User: A tyrosine on a target loop sits among several binder side chains at this site on GroES, the co-chaperonin from Pediococcus pentosaceus.

The target sequence is: MLKPLGDRVILEAKDEEEQTVGGIVLASNAKEKSQTGKIIAVGNGTVLDNGQTVPMNVKVGDTVVYDKYAGTEVSYEDKKYLVVHEKDLVAVVE

The starting minibinder is: SMSFMELYYALLPMLDEMVRKGKITERERDIIRQYIDDLKDPWDDHPGAAQRKIKAEARALYEQFRRKLQ

Co-folded model of the target and the binder:
């Protein structure tokens, strides 16, 4: 399992909902800027110059709203993940 | 390789050509045109990683259009 560094979190990537129009595949709804996703890993937080760590505000298992265009897609062991910084998370869904 | 804006402006006439050649209907053109315009909308608001994702989607459309017009 991937361990995110710093203030990064790993989200399980959603399968893209594709639609086909006139034989042309449209990969996603480009209008929507945010999606919900489940956190599967959380970094230890940013380490300050004095050695203290800034706590993360999310935990494994949280469902969050995030900017779907932020972050880096990573393939690992035949699965796709999205790695984002905590600042790219908008809200925790309760 | 082509920038996102070069891709964007190439896609529009290709889309019209697909209608002219009967490859897609006008309704299908309108739906696809809206998708292309929706890709452009977030382009200016996002950092480089997001822009790379948006460009990749535009490139994928370009390749599909090119194949359909062959």
């Amino acid at each position: 399992m991937l361990k995110p560094l710093g203030d990064r979190v790993i989200l399980e990537a959603k399968d893209e909902e594709e639609q086909t129009v006139g034989g042309i595949v449209l990969a996603s709804n480009a209008k929507e800027k945010s999606q919900t996703g489940k956190i599967i890993a959380v970094g230890n937080g940013t380490v300050l110059d004095n050695g203290q760590t800034v706590p993360m505000n999310v935990k494994v298992g949280d469902t969050v709203v995030y900017d779907k265009y932020a972050g880096t897609e990573v393939s690992y062991e035949d699965k796709k993940y999205l790695v984002v910084h905590e600042k790219d998370l908008v809200a925790v869904v309760e | 390789s082509m920038s996102f804006m070069e891709l964007y402006y190439a896609l529009l006439p290709m889309l019209d050509e697909m209608v002219r050649k009967g490859k897609i209907t006008e309704r299908e053109r309108d739906i696809i045109r809206q998708y292309i315009d929706d890709l452009k909308d977030p382009w200016d608001d996002h950092p480089g990683a997001a822009q790379r994702k948006i460009k990749a989607e535009a490139r994928a459309l370009y390749e599909q259009f090119r194949r359909k017009l062959q």

How do they meet?

Advisor: All structures and outcomes here come from computation, and none from measurement. That tyrosine, target Y69, touches binder P42, H46, A50 and I54. The binder's second and third helices also cover a hydrophobic target stretch from V21 to L26.

User: What does the binder substitution H46R do?

Advisor: The modelled interface holds level, so the starting design remains the incumbent. In the loop between those helices, histidine hydrogen-bonds to target D67 and touches Y69. Arginine makes a salt bridge to D67 but loses the tyrosine, perhaps an even trade.

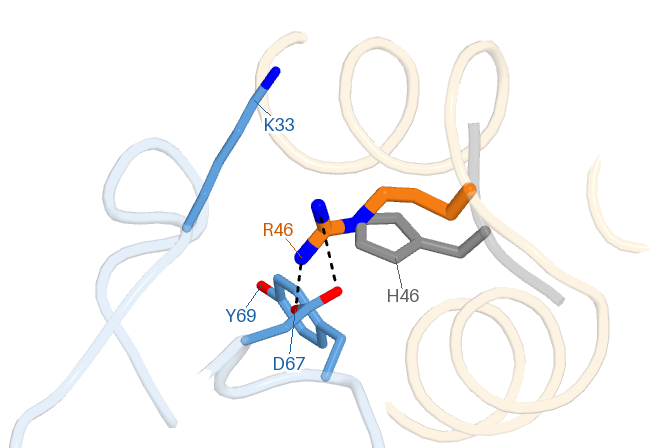
H46R is shown with the old side chain gray, the new one orange and target K33, D67 and Y69 blue. Each close-up shows one of several predicted models, with close polar atoms joined by dashes; the discussion ignores those that don't recur across predictions.

User: And A56R, in helix 3?

Advisor: This mutant leaves the modelled interface about as good, and is not kept. Alanine has no steady contact, whereas arginine pairs with target E73. Elsewhere, binder Y35 and D38 each lose some packing, which may offset that.

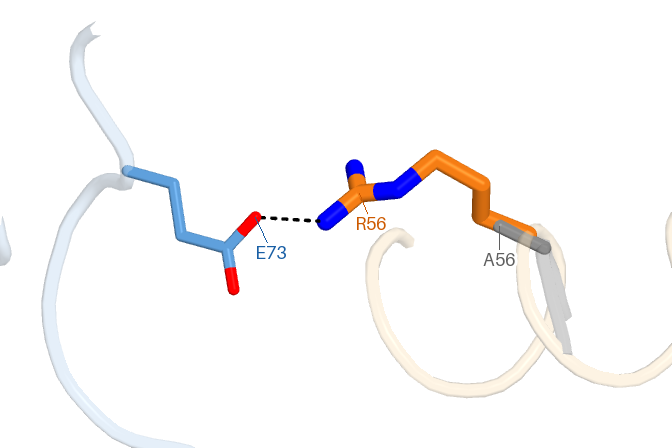
A56R is shown beside target E73.

User: What about E28T in helix 2 with I54F in helix 3?

Advisor: The modelled interface rates about the same, and the incumbent stays. Originally E28 lies against target V21 and G22, and I54 against Y69. The mutant cannot be placed reliably, so its contacts explain nothing.

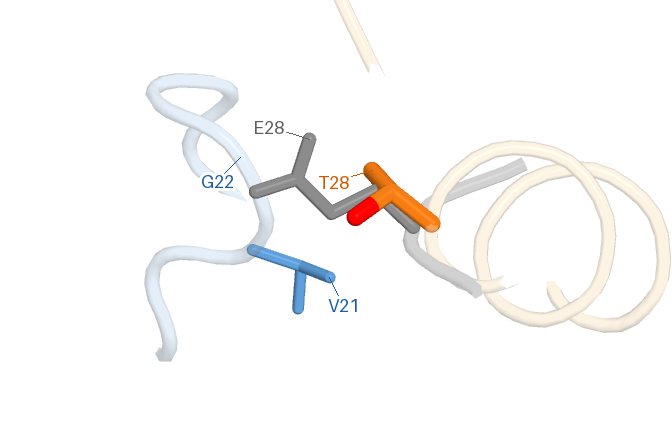
E28T is shown near target V21 and G22.

User: Suppose P42H, in helix 2, accompanies H46R?

Advisor: The modelled interface improves greatly, making this the incumbent. Proline touches only target Y69, while histidine also reaches A30 and K33 and hydrogen-bonds to the A30 backbone, something proline has no donor for. R46 bridges to target D67, bonds to the K33 backbone and touches Y69, to which binder E57 now hydrogen-bonds. Since H46R alone is neutral, H42 seems necessary for the gain.

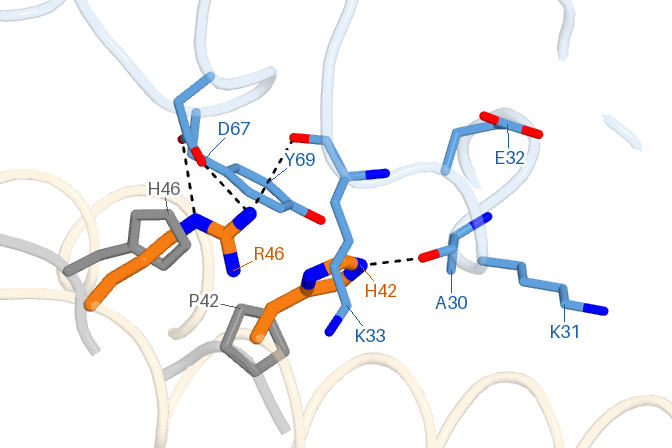
P42H and H46R are shown with target A30 through K33, D67 and Y69.

User: How do I54Y and E57I fare in helix 3?

Advisor: The modelled interface deteriorates. Both positions leave target Y69 for N29, the new tyrosine bonds to the A30 backbone, and the binder shifts. Isoleucine cannot replace glutamate's hydrogen bond to Y69, a plausible cost, though neither substitution is isolated.

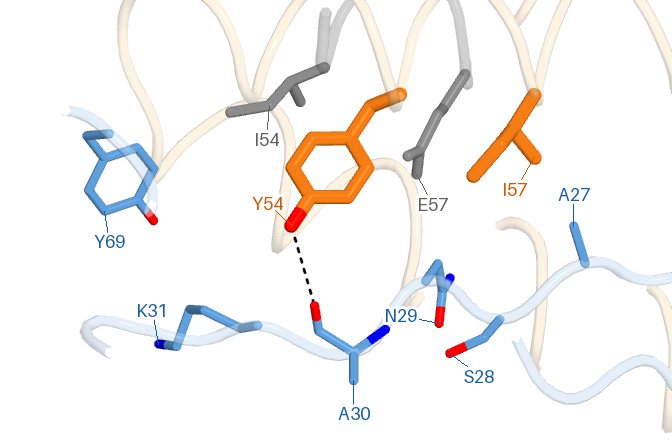
I54Y and E57I are shown with target A27 through K31 and Y69.

User: What if R46H restores the loop histidine?

Advisor: With that reversal, the modelled interface deteriorates. Histidine still hydrogen-bonds to target D67, but the salt bridge, K33 backbone bond and Y69 contact go. Alongside H42, arginine's reach and charge apparently matter.

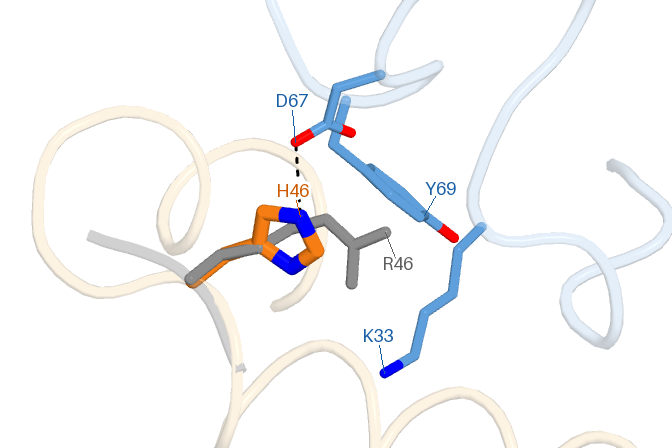
R46H is shown with target K33, D67 and Y69.

User: And H42D together with R46H?

Advisor: Again the modelled interface deteriorates. Aspartate forms salt bridges with target K33 and K68 and bonds to Y69, but gives up the A30 backbone, while position 46 loses its salt bridge. The new charge pairs do not appear to make up for R46H.

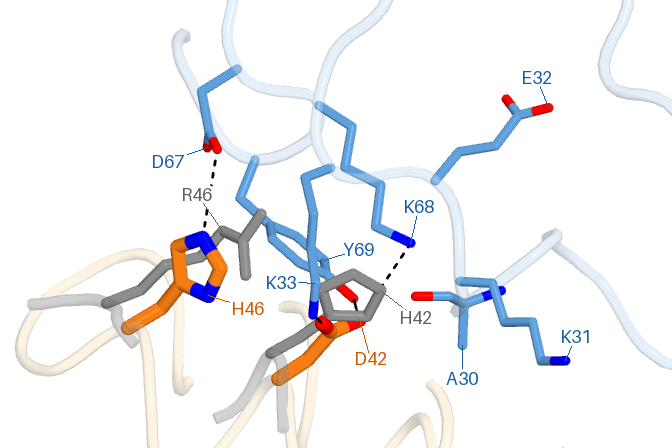
H42D and R46H are shown with target residues including A30, K33, D67, K68 and Y69.

User: What about two tryptophans in the binder, H42W and K68W?

Advisor: The modelled interface deteriorates sharply. W42 keeps histidine's contacts and adds target E32, but binder R46 loses its backbone bond and sits near the like charge of target K33. In helix 3, W68 lies along target G22 to I24 without lysine's bond to the G22 backbone. Bulk may disturb polar contacts at either position.

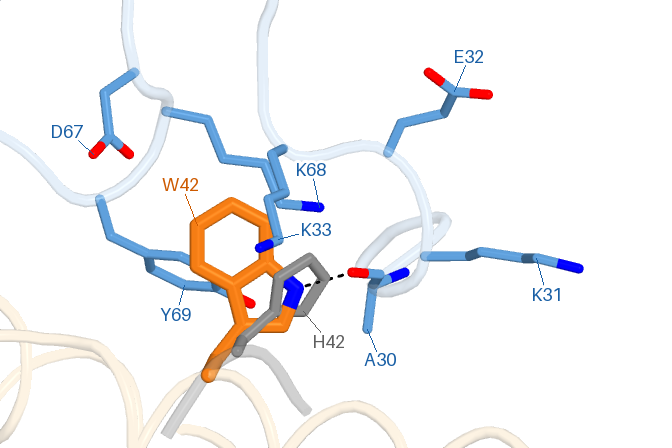
H42W is shown with target A30 through K33 and D67 through Y69.

User: How does H42Q do with R46H?

Advisor: This mutant's modelled interface deteriorates. Glutamine preserves the bond to target A30 and the Y69 contact, but lacks the ring's packing against A30 and K33. The D67 salt bridge also goes, so R46H alone could account for the decline.

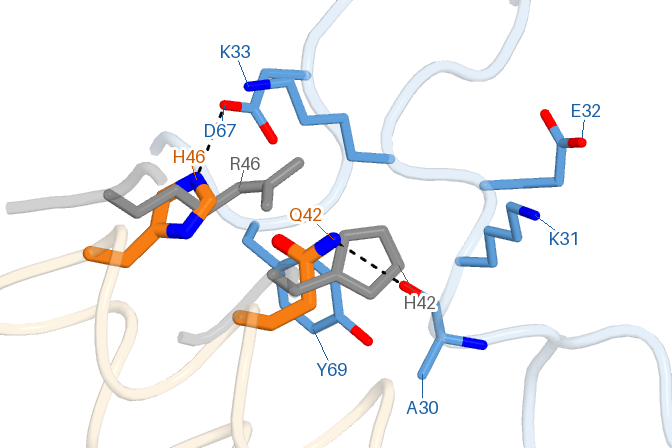
H42Q and R46H are shown with target A30 through K33, D67 and Y69.

User: And E28T by itself?

Advisor: The modelled interface deteriorates. Glutamate spans target V21 and G22, whereas threonine reaches only V21, and binder I24 and I32 lose contacts there too. A short, branched side chain may cover this stretch less well, although the earlier pairing with I54F shows no net cost.

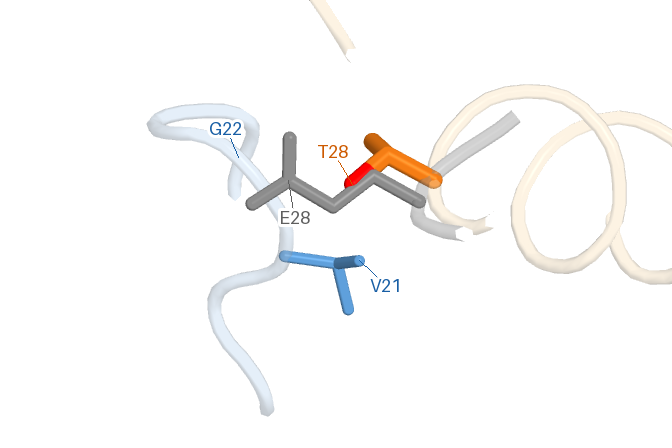
E28T is shown beside target V21 and G22.

User: What follows from E28D with R46H?

Advisor: Here too the modelled interface deteriorates. Aspartate retains target V21 and G22, while H46 keeps only a hydrogen bond to D67. Losing arginine is the likelier cause.

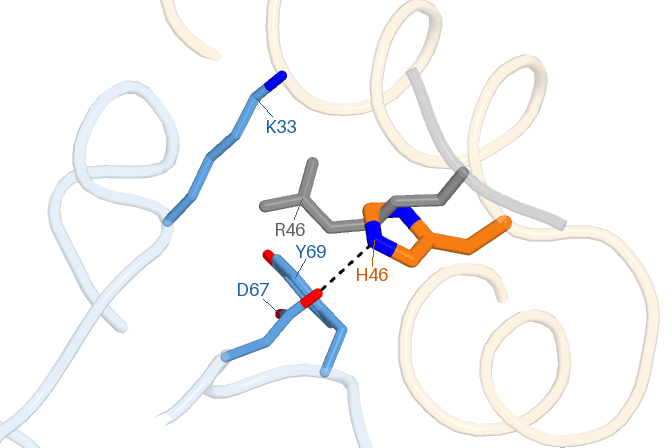
R46H is shown near target K33, D67 and Y69.

User: What about D30N and D45E, both in helix 2?

Advisor: The modelled interface improves slightly, and this mutant becomes the incumbent. Binder position 30 has no lasting target contact either way, and position 45 keeps its salt bridge to target K33. Glutamate's extra length might ease that pairing, but the contacts do not show which substitution helps.

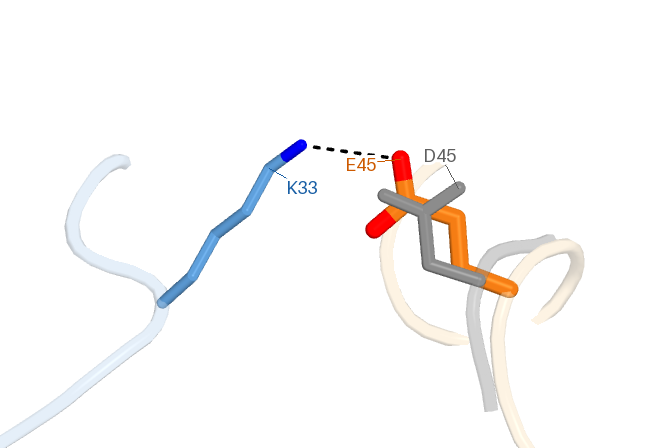
D45E is shown with target K33.

User: And E28D with D38N, along the same helix?

Advisor: The modelled interface is essentially unchanged, so neither is kept. D28 still touches target V21 and G22. N38 rests against target A30 and K31 as aspartate does, but without its bond to the K31 backbone, which therefore seems dispensable.

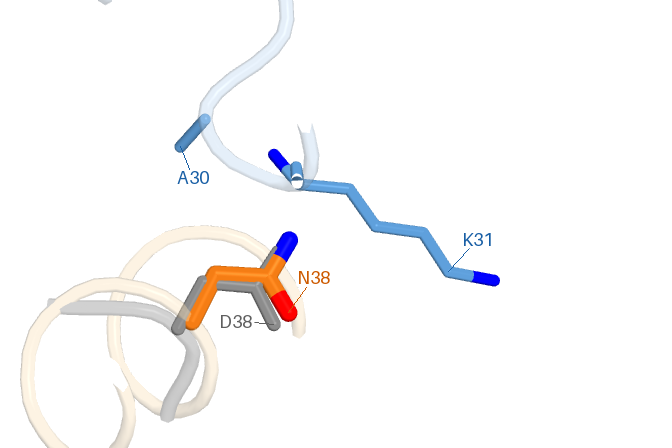
D38N is shown with target A30 and K31.

User: What does Y35L do, midway along helix 2?

Advisor: By a small margin, the modelled interface improves, giving a new incumbent. Leucine keeps tyrosine's packing against target L26 and A30 while dropping the contact and backbone bond with A27. A compact aliphatic group may fit this nonpolar patch better, though no new contact explains the gain.

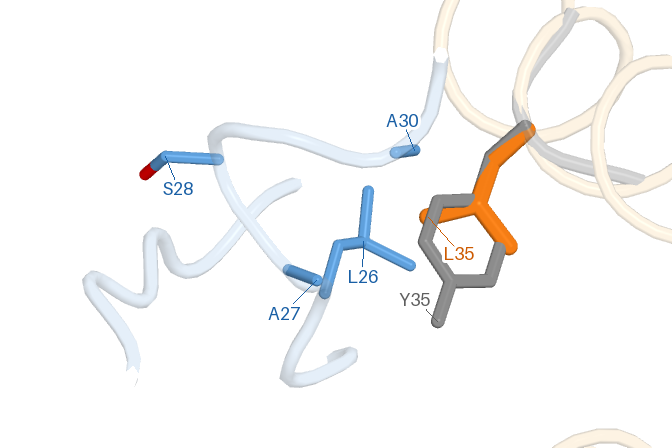
Y35L is shown with target L26, A27, S28 and A30.

User: How about I32L and D38S in that helix?

Advisor: The modelled interface deteriorates badly. Leucine touches target V21 and I24 just as isoleucine does. Serine keeps target K31 and trades packing on A30 for a backbone bond, while binder R46 loses Y69. Altered shape at either position could be responsible, but these modest changes hardly explain so large a drop.

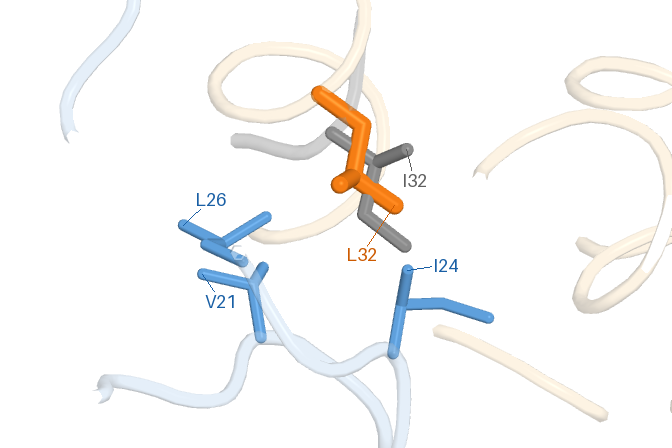
I32L is shown with target V21, I24 and L26.

User: And L35I with A50D?

Advisor: The modelled interface deteriorates steeply. Isoleucine retains leucine's contacts with target L26 and A30. In helix 3, however, an alanine against target Y69 becomes an aspartate near target D88, and binder K53 loses its backbone bonds to A70 and G71. Repulsion between the acids is a reasonable suspect, though L35I may contribute.

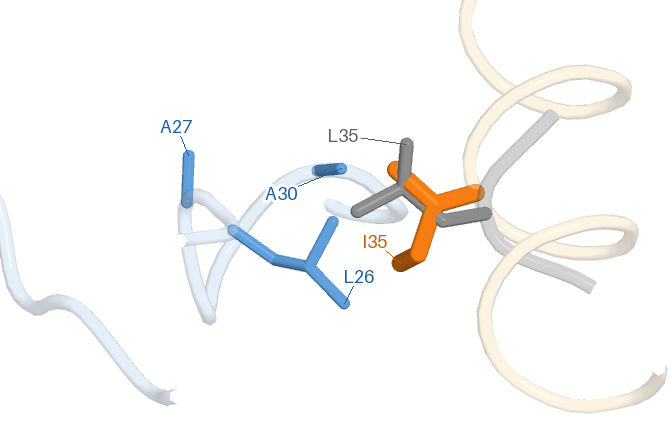
L35I is shown with target L26, A27 and A30.

User: Which design is best overall?

Advisor: It is the incumbent carrying D30N, Y35L, P42H, D45E and H46R: SMSFMELYYALLPMLDEMVRKGKITERERNIIRQLIDDLKDHWDERPGAAQRKIKAEARALYEQFRRKLQ

Its modelled interface improves greatly on the start and is predicted with moderate confidence.

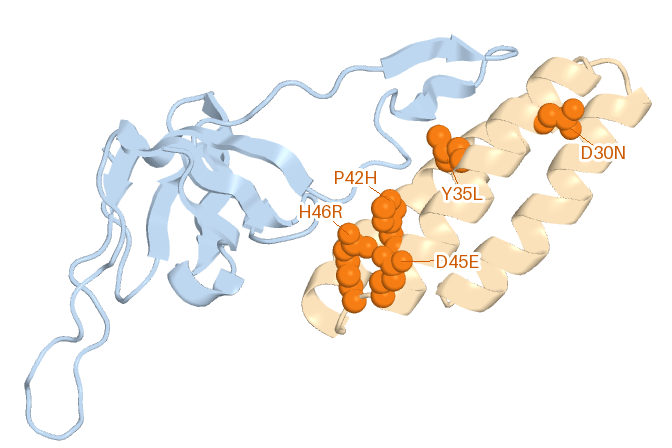
The final complex shows the target in pale blue, the binder in pale orange and the changed side chains as orange spheres.

User: What does this target want from a binder?

Advisor: The predictions favor histidine at binder position 42 together with arginine at 46, bonding to the target's A30 backbone and D67 respectively. These join binder A50, K53, I54 and E57 around target Y69, while an acid at 45 pairs with target K33.

Along the target's V21 to A30 stretch, they favor leucine at 35 slightly over tyrosine, and glutamate at 28 over threonine. Binder I31, I32 and F65 supply hydrophobic packing, and binder Q64 and K68 bond to the backbone, though none of these is varied alone.

The predictions argue against reverting R46. They also disfavor tryptophans at 42 and 68, I54Y with E57I, I32L with D38S, and L35I with A50D, each judged only as a pair.